Minibinder mutations against a bacterial DUF86 domain-containing protein

The target is a DUF86 domain-containing protein from Bacteria.

Target sequence (possibly a single domain): MIDKEFLKEKLNLITRDLERLKIFYDFTISQIAEDFIKYAALKNILMEIIGRAIDINEHLISELARPDMEAPKTYRDTFLLLADLNVLQRDFAEEISKSAGFRNAIVHEYNNLDKSIIYKTVGDAINQYAKYCNYILKFILKTS

Starting binder sequence: MKYTLEEIKAEVDEISARADRINDPEEIFAIQAMLKGYIDQLFDMIDNGEGDVDEQFALISIALDLTVYFLKKLLQ

Predicted starting complex, target first:
Amino acid sequence: MIDKEFLKEKLNLITRDLERLKIFYDFTISQIAEDFIKYAALKNILMEIIGRAIDINEHLISELARPDMEAPKTYRDTFLLLADLNVLQRDFAEEISKSAGFRNAIVHEYNNLDKSIIYKTVGDAINQYAKYCNYILKFILKTS
Amino acid sequence: MKYTLEEIKAEVDEISARADRINDPEEIFAIQAMLKGYIDQLFDMIDNGEGDVDEQFALISIALDLTVYFLKKLLQ
């Protein structure tokens, strides 16, 4: 049985984290990369968003997966399985599965970086994970 | 579909002005899809060096604020 209250709780936590990401628009990538605390906070918020989405994915896979479906080998695979289950559209699932692998590239490329990298990183997270939340909400409303 | 910066600004401003009165989930889903499209196009303009990057970032910030605002409304 799909636990709609669990799903809504996770969606609310994602939404709160998306709102928190806005504080990073006040800084350049150099200011964040050179401040271990700011970098750790940004990375932690992004990883929490992804982790909460994976929790949703695993719940839906557990309740909806057919016996012939392979178990996910990676956290990225859980997004692709949601497309196989018709919860996400295929091209969106492929897009978001790639972004779920946030890396330490920001730390390794911190010299002479500008605000556009921060806006892109934060903007992509908000844009993609708001759309993800919309897919899950549409699914919840459909199964009501 | 490709919009000018002025067209995106006008639409984002219009959505912002009436945001508190938009409560129908299907309307919210449509608006969020439009906002995503505008944000994607603004980043494409920045990547291609087209236009004033400060105006484009300001508009991205407003559109992202609206995106999260509408997500919060859906979850009420």

All structures and outcomes here are computed predictions, with no laboratory measurement behind them.

Design 1. Under Q32K, in helix 2 of the binder, predicted binding is severely impaired. The original glutamine hydrogen-bonds to target N134. The lysine variant cannot be placed reliably on the target, so its contacts are unknown, though a longer, charged side chain may fit poorly here. The starting binder remains the reference, the best design so far.

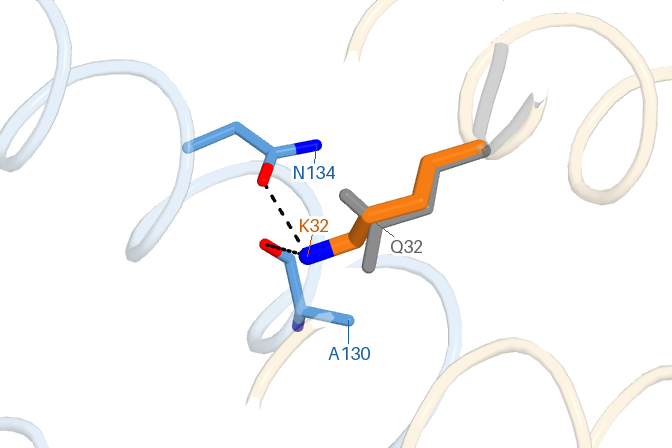
Q32K with target A130 and N134, showing the old side chain in gray, the new one in orange and target residues in blue. In every panel, a dashed line is a polar contact in that particular model; some don't hold up in repeat predictions, and the text doesn't count them.

Design 2. The L74F variant's computed affinity, compared with that of the reference, is lower. In helix 3, the leucine rests against target L137, and phenylalanine reaches target L141 as well. However, binder Q32 trades its hydrogen bond to target N134 for simple packing, which hints that the larger ring disturbs the fit nearby.

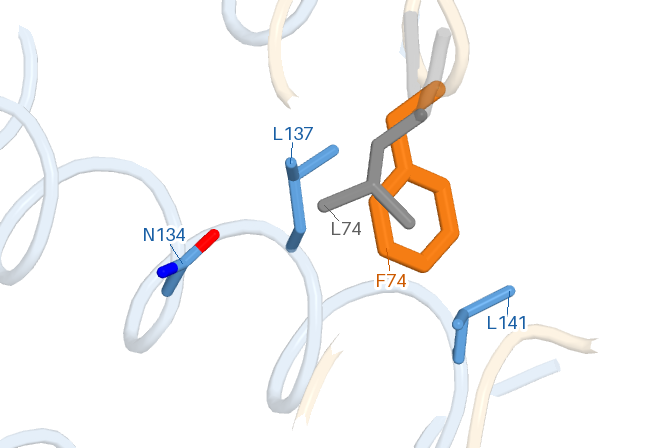
L74F with target N134, L137 and L141.

Design 3. Modelling suggests that L71H leaves affinity far lower than before. This helix 3 leucine lies against target T15 and C133, whereas no dependable arrangement of the complex emerges with histidine. A polar ring is probably a poor substitute for an aliphatic side chain at this spot.

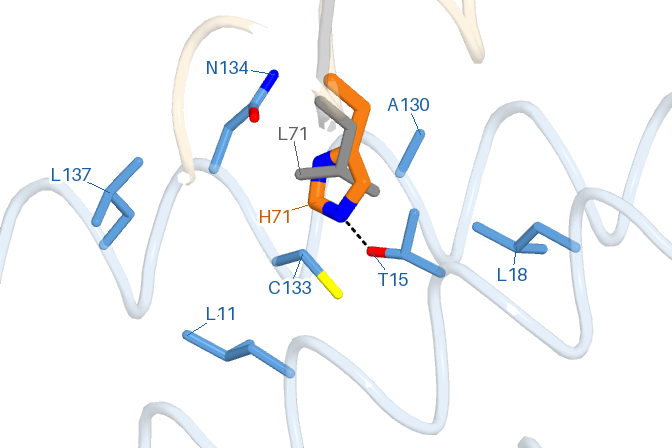
L71H among target L11, T15, L18, C133 and L137.

Design 4. What T67R does to predicted binding is leave it roughly as is. The helix 3 threonine only grazes target I126 and A130, while arginine hydrogen-bonds to both the backbone and side chain of target N127. The cost of ordering a long, flexible side chain may cancel the benefit of those bonds. The mutation is not kept.

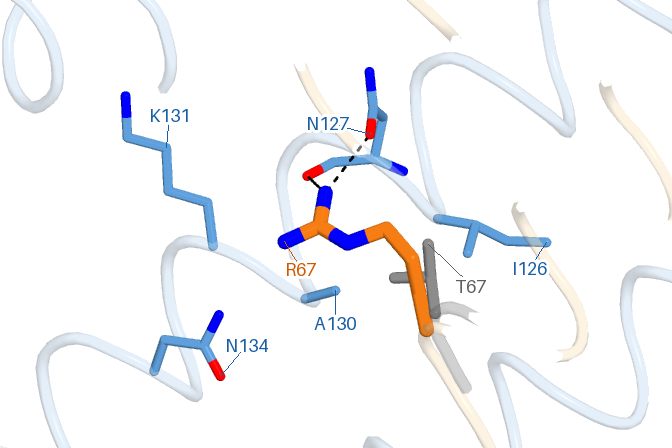
T67R with target I126, N127 and A130.

Design 5. Binding under L64Y is predicted to be about preserved. Tyrosine retains this helix 3 leucine's contacts with target Y25, G123 and I126 and adds a hydrogen bond to the backbone of target Y119, while binder D65 stops packing against target K22. The site apparently has room for a ring but gains nothing overall, and the reference is unchanged.

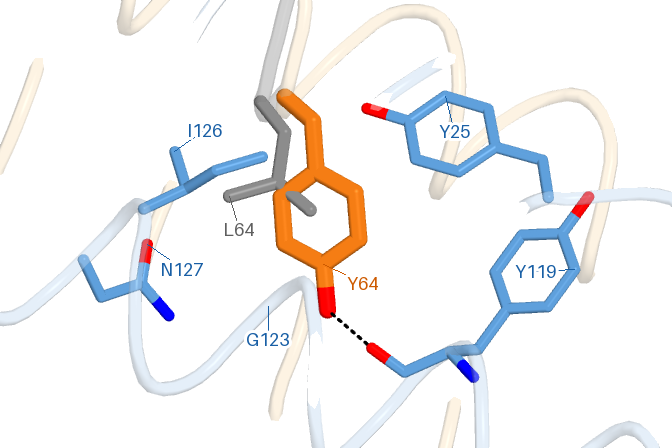
L64Y with target Y25, Y119, G123 and I126.

Design 6. The K36Y variant's modelled affinity is higher than the reference's. In helix 2, the lysine lies against target N127 and K131, placing two positive charges close together. Tyrosine packs against target A130, K131 and N134 and hydrogen-bonds to the backbone of A130, and binder D40 gains a salt bridge to target K131. Replacing repulsion with aromatic packing plausibly outweighs the losses elsewhere, which include binder Q32's hydrogen bond. This design becomes the reference.

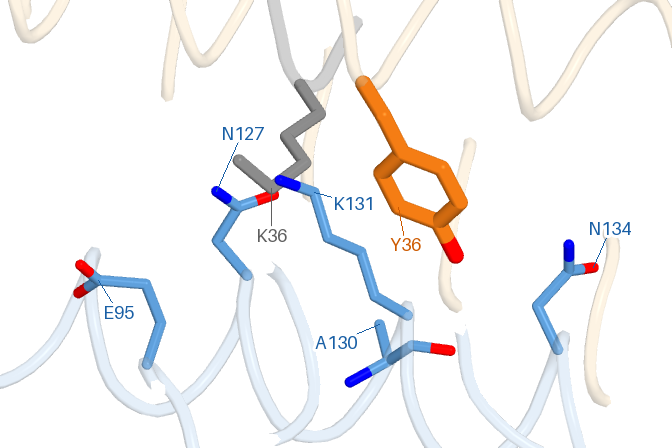
K36Y with target N127, A130, K131 and N134.

Design 7. The prediction is that L75Y leaves affinity much lower than before. Near the end of helix 3, the leucine sits among target K8, L11, N12 and L137. Tyrosine loses K8 but adds packing and a hydrogen bond with target T15, and binder L71 parts from target N134. The contacts alone do not explain so large a drop, though the ring may be too bulky to sit comfortably.

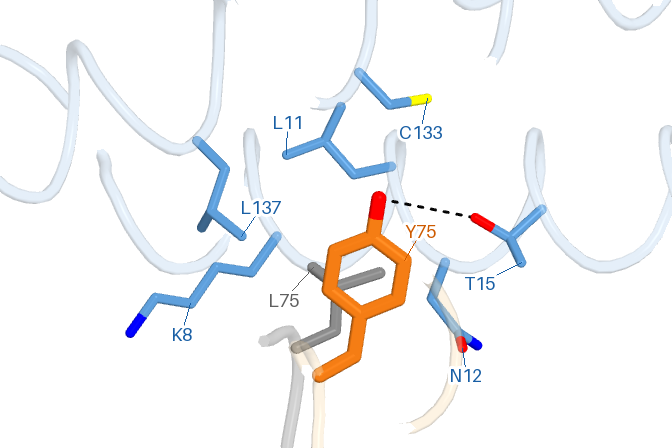
L75Y with target K8, L11, N12, T15 and L137.

Design 8. What K72Q does to computed binding is weaken it. The helix 3 lysine touches target T15 and E19 and forms a salt bridge with the latter. Glutamine still meets T15 but offers E19 only a neutral hydrogen bond, suggesting that the positive charge matters opposite this glutamate.

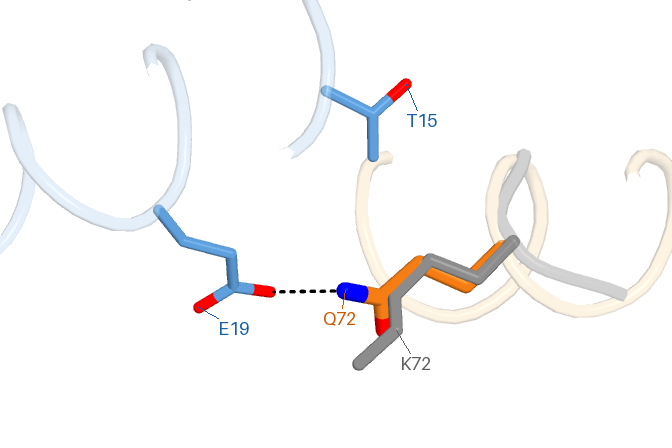
K72Q with target T15 and E19.

Design 9. Under F29D, modelled binding is greatly impaired. The phenylalanine, in helix 2, covers target N134, L137, K138 and L141. Aspartate gives up that packing for a salt bridge to K138, and binder Q32, Y36 and L71 also lose their packing against target N134. A charge pair apparently cannot replace a broad nonpolar contact.

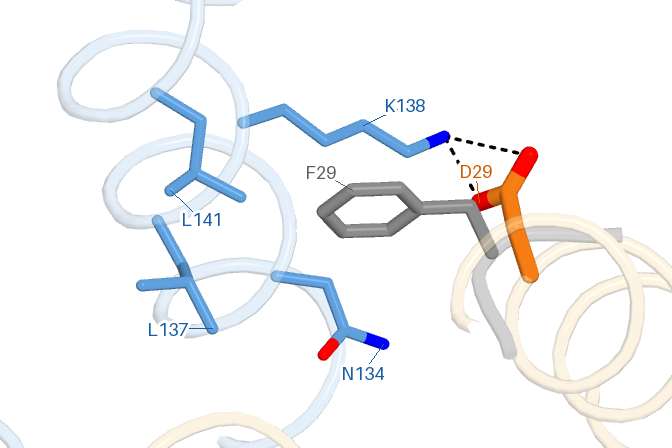
F29D with target N134, L137, K138 and L141.

Design 10. The F29L variant's expected affinity is far below that of the reference. Leucine still touches target N134 and K138 but falls short of L137 and L141, which phenylalanine reaches. Since aspartate misses the same target leucines, the position seems to need enough size to cover them, and hydrophobicity alone does not suffice.

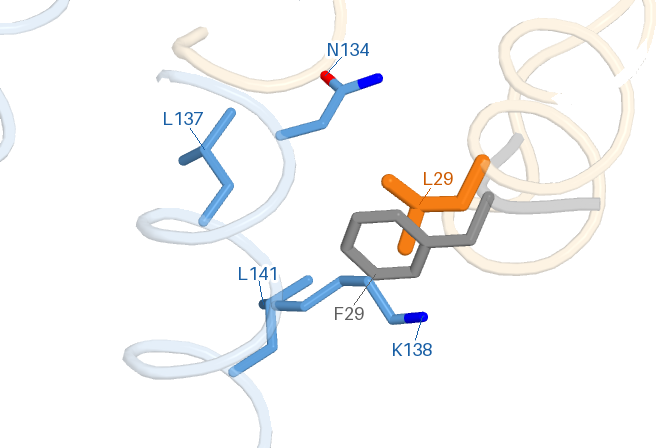
F29L with target N134, L137, K138 and L141.

Design 11. Modelling suggests that L75S leaves affinity far lower than before. Where leucine fills the space beside target K8, L11, N12 and L137, the small, polar serine merely brushes N12 and L137. Lost packing is the likely cause. Taken with L75Y, this points to a site that prefers a medium-sized aliphatic side chain.

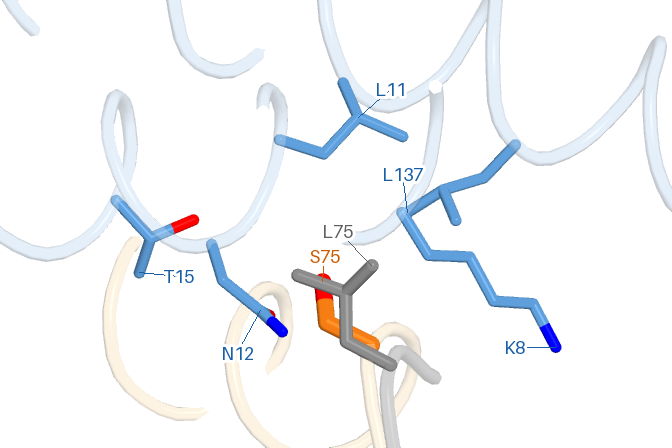
L75S with target K8, L11, N12 and L137.

Design 12. What I39V does to predicted binding is strengthen it. Both side chains pack against target N127 from helix 2, so the contact changes lie elsewhere. Binder Q32 regains its hydrogen bond to target N134, and binder Y36 adds hydrogen bonds from its own backbone to target N127 and to the backbone of target K131. Salt bridges from binder D40 and D47 to target K131 and K120, respectively, are lost. The smaller valine may let the helix settle more favorably, and it joins K36Y in the reference.

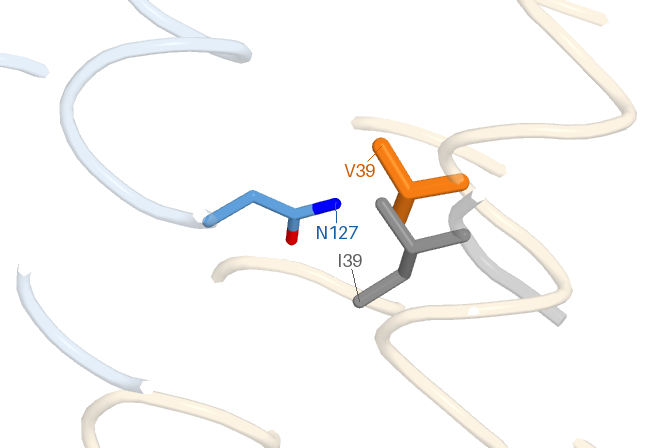
I39V with target N127.

Design 13. Binding under T67E is predicted to improve. Threonine makes only glancing contact with target A130, while glutamate extends to pack against target N127, with no other contact changing. Reach cannot be the whole explanation, since arginine also meets N127, without benefit, in the starting binder. A negative charge may suit the vicinity of target K131, although no salt bridge appears. T67E is carried forward.

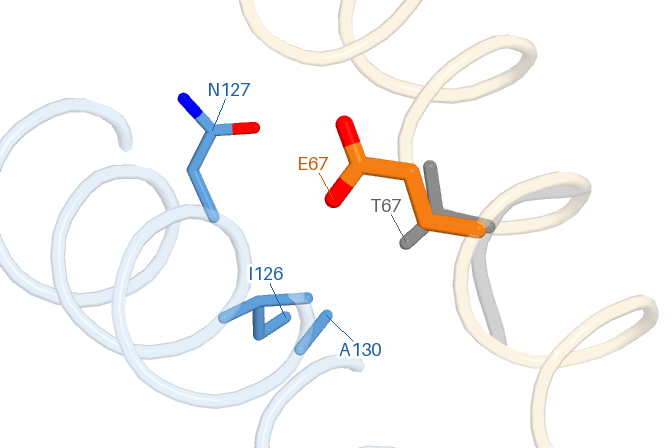
T67E with target I126, N127 and A130.

Design 14. The L64M variant's computed affinity is lower than the reference's. Methionine keeps leucine's contacts with target Y25 and I126 but shifts from N127 to G123. The hydrogen bonds from the backbone of binder Y36 to target N127 and from binder S61 to target K22 disappear. Given that tyrosine is tolerated in the starting binder, methionine's flexibility or shape is a likelier cause than its length.

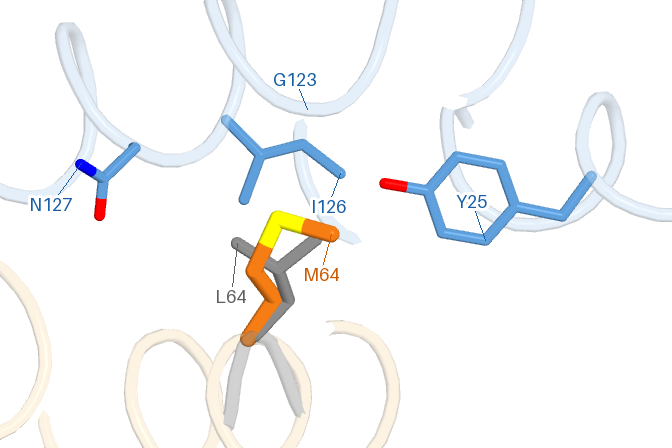
L64M with target Y25, G123, I126 and N127.

Design 15. Modelling suggests that F43Q, F57R and D65S together leave affinity higher than before. At position 43 in helix 2, phenylalanine contacts target Y119, K120 and G123, and glutamine keeps only K120. At position 57 in helix 3, arginine retains target Y119, loses S116 and comes near the like-charged K115. At position 65, also in helix 3, a salt bridge to target K22 becomes a hydrogen bond. These local changes do not obviously explain the gain. It may arise elsewhere, as binder S61 now packs against target Y25 and hydrogen-bonds to target D26, and binder K72 packs against target E19. No single mutation can be credited, and all three enter the reference.

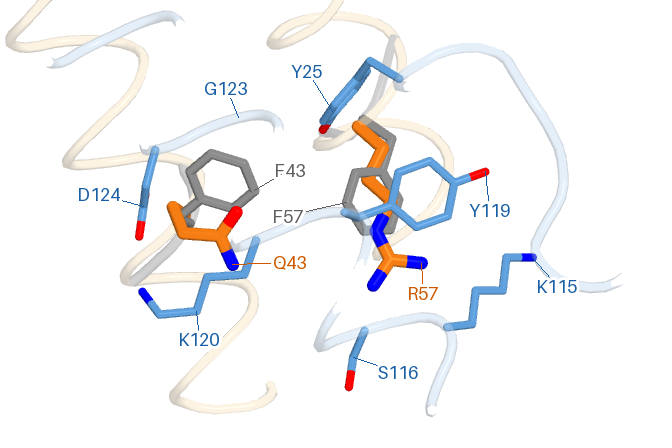
F43Q and F57R with target K115, S116, Y119, K120 and G123.

Design 16. What R57E does to modelled binding is weaken it. Arginine lies against target Y119 despite the nearby target K115, whereas glutamate only skims target Y25. Binder Q32 also loses its hydrogen bond to target N134, and binder Y36 its contacts with target N127. Packing against Y119, which both phenylalanine and arginine provide, seems to matter more than removing the charge repulsion. The reference keeps arginine.

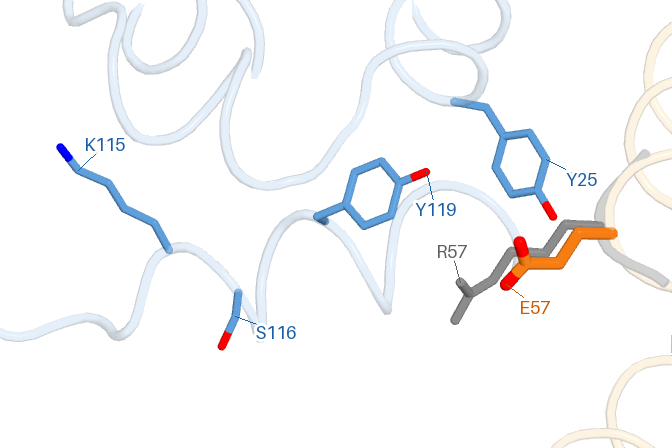
R57E with target Y25, K115, S116 and Y119.

The best overall is design 15, which carries K36Y, I39V, F43Q, F57R, D65S and T67E. It is predicted to bind far better than the starting binder, and its interface is modelled with confidence.

Final binder sequence: MKYTLEEIKAEVDEISARADRINDPEEIFAIQAMLYGYVDQLQDMIDNGEGDVDEQRALISIALSLEVYFLKKLLQ

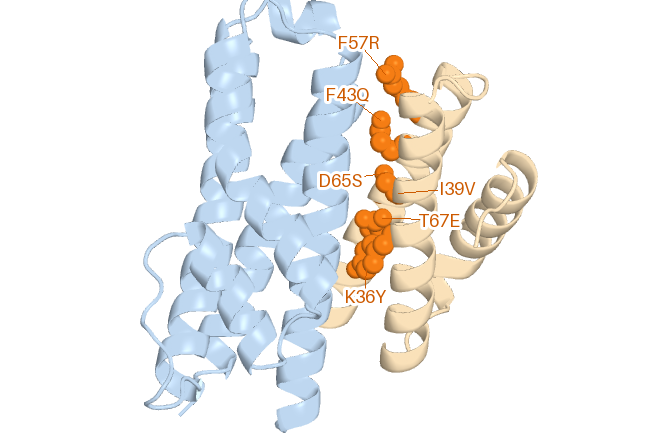
The whole final complex, with the target in pale blue, the binder in pale orange and side chains that differ from the start as orange spheres.

The predictions favor a binder that covers the target's nonpolar surface around L11, C133, L137 and L141 with closely fitted side chains: phenylalanine at binder position 29 and leucines at 71, 74 and 75. Along target N127 to N134, they favor glutamine at binder position 32 for its hydrogen bond, tyrosine at 36 for packing and hydrogen bonding, a compact valine at 39 and glutamate at 67. Lysine at binder position 72 pairs with target E19, position 64 suits leucine and tolerates tyrosine in the starting binder, and position 57 appears to need a side chain that reaches target Y119. Binder Q43, R57 and S65 improve on the original residues as a set, with their separate effects unknown.

The predictions disfavor shrinking binder F29, placing the tested rings at 71, 74 or 75, and using serine at 75, lysine at 32 or 36, methionine at 64, glutamate at 57 or neutral glutamine at 72. Against this target, a new hydrogen bond or salt bridge is not expected to make up for the loss of well-fitted nonpolar packing.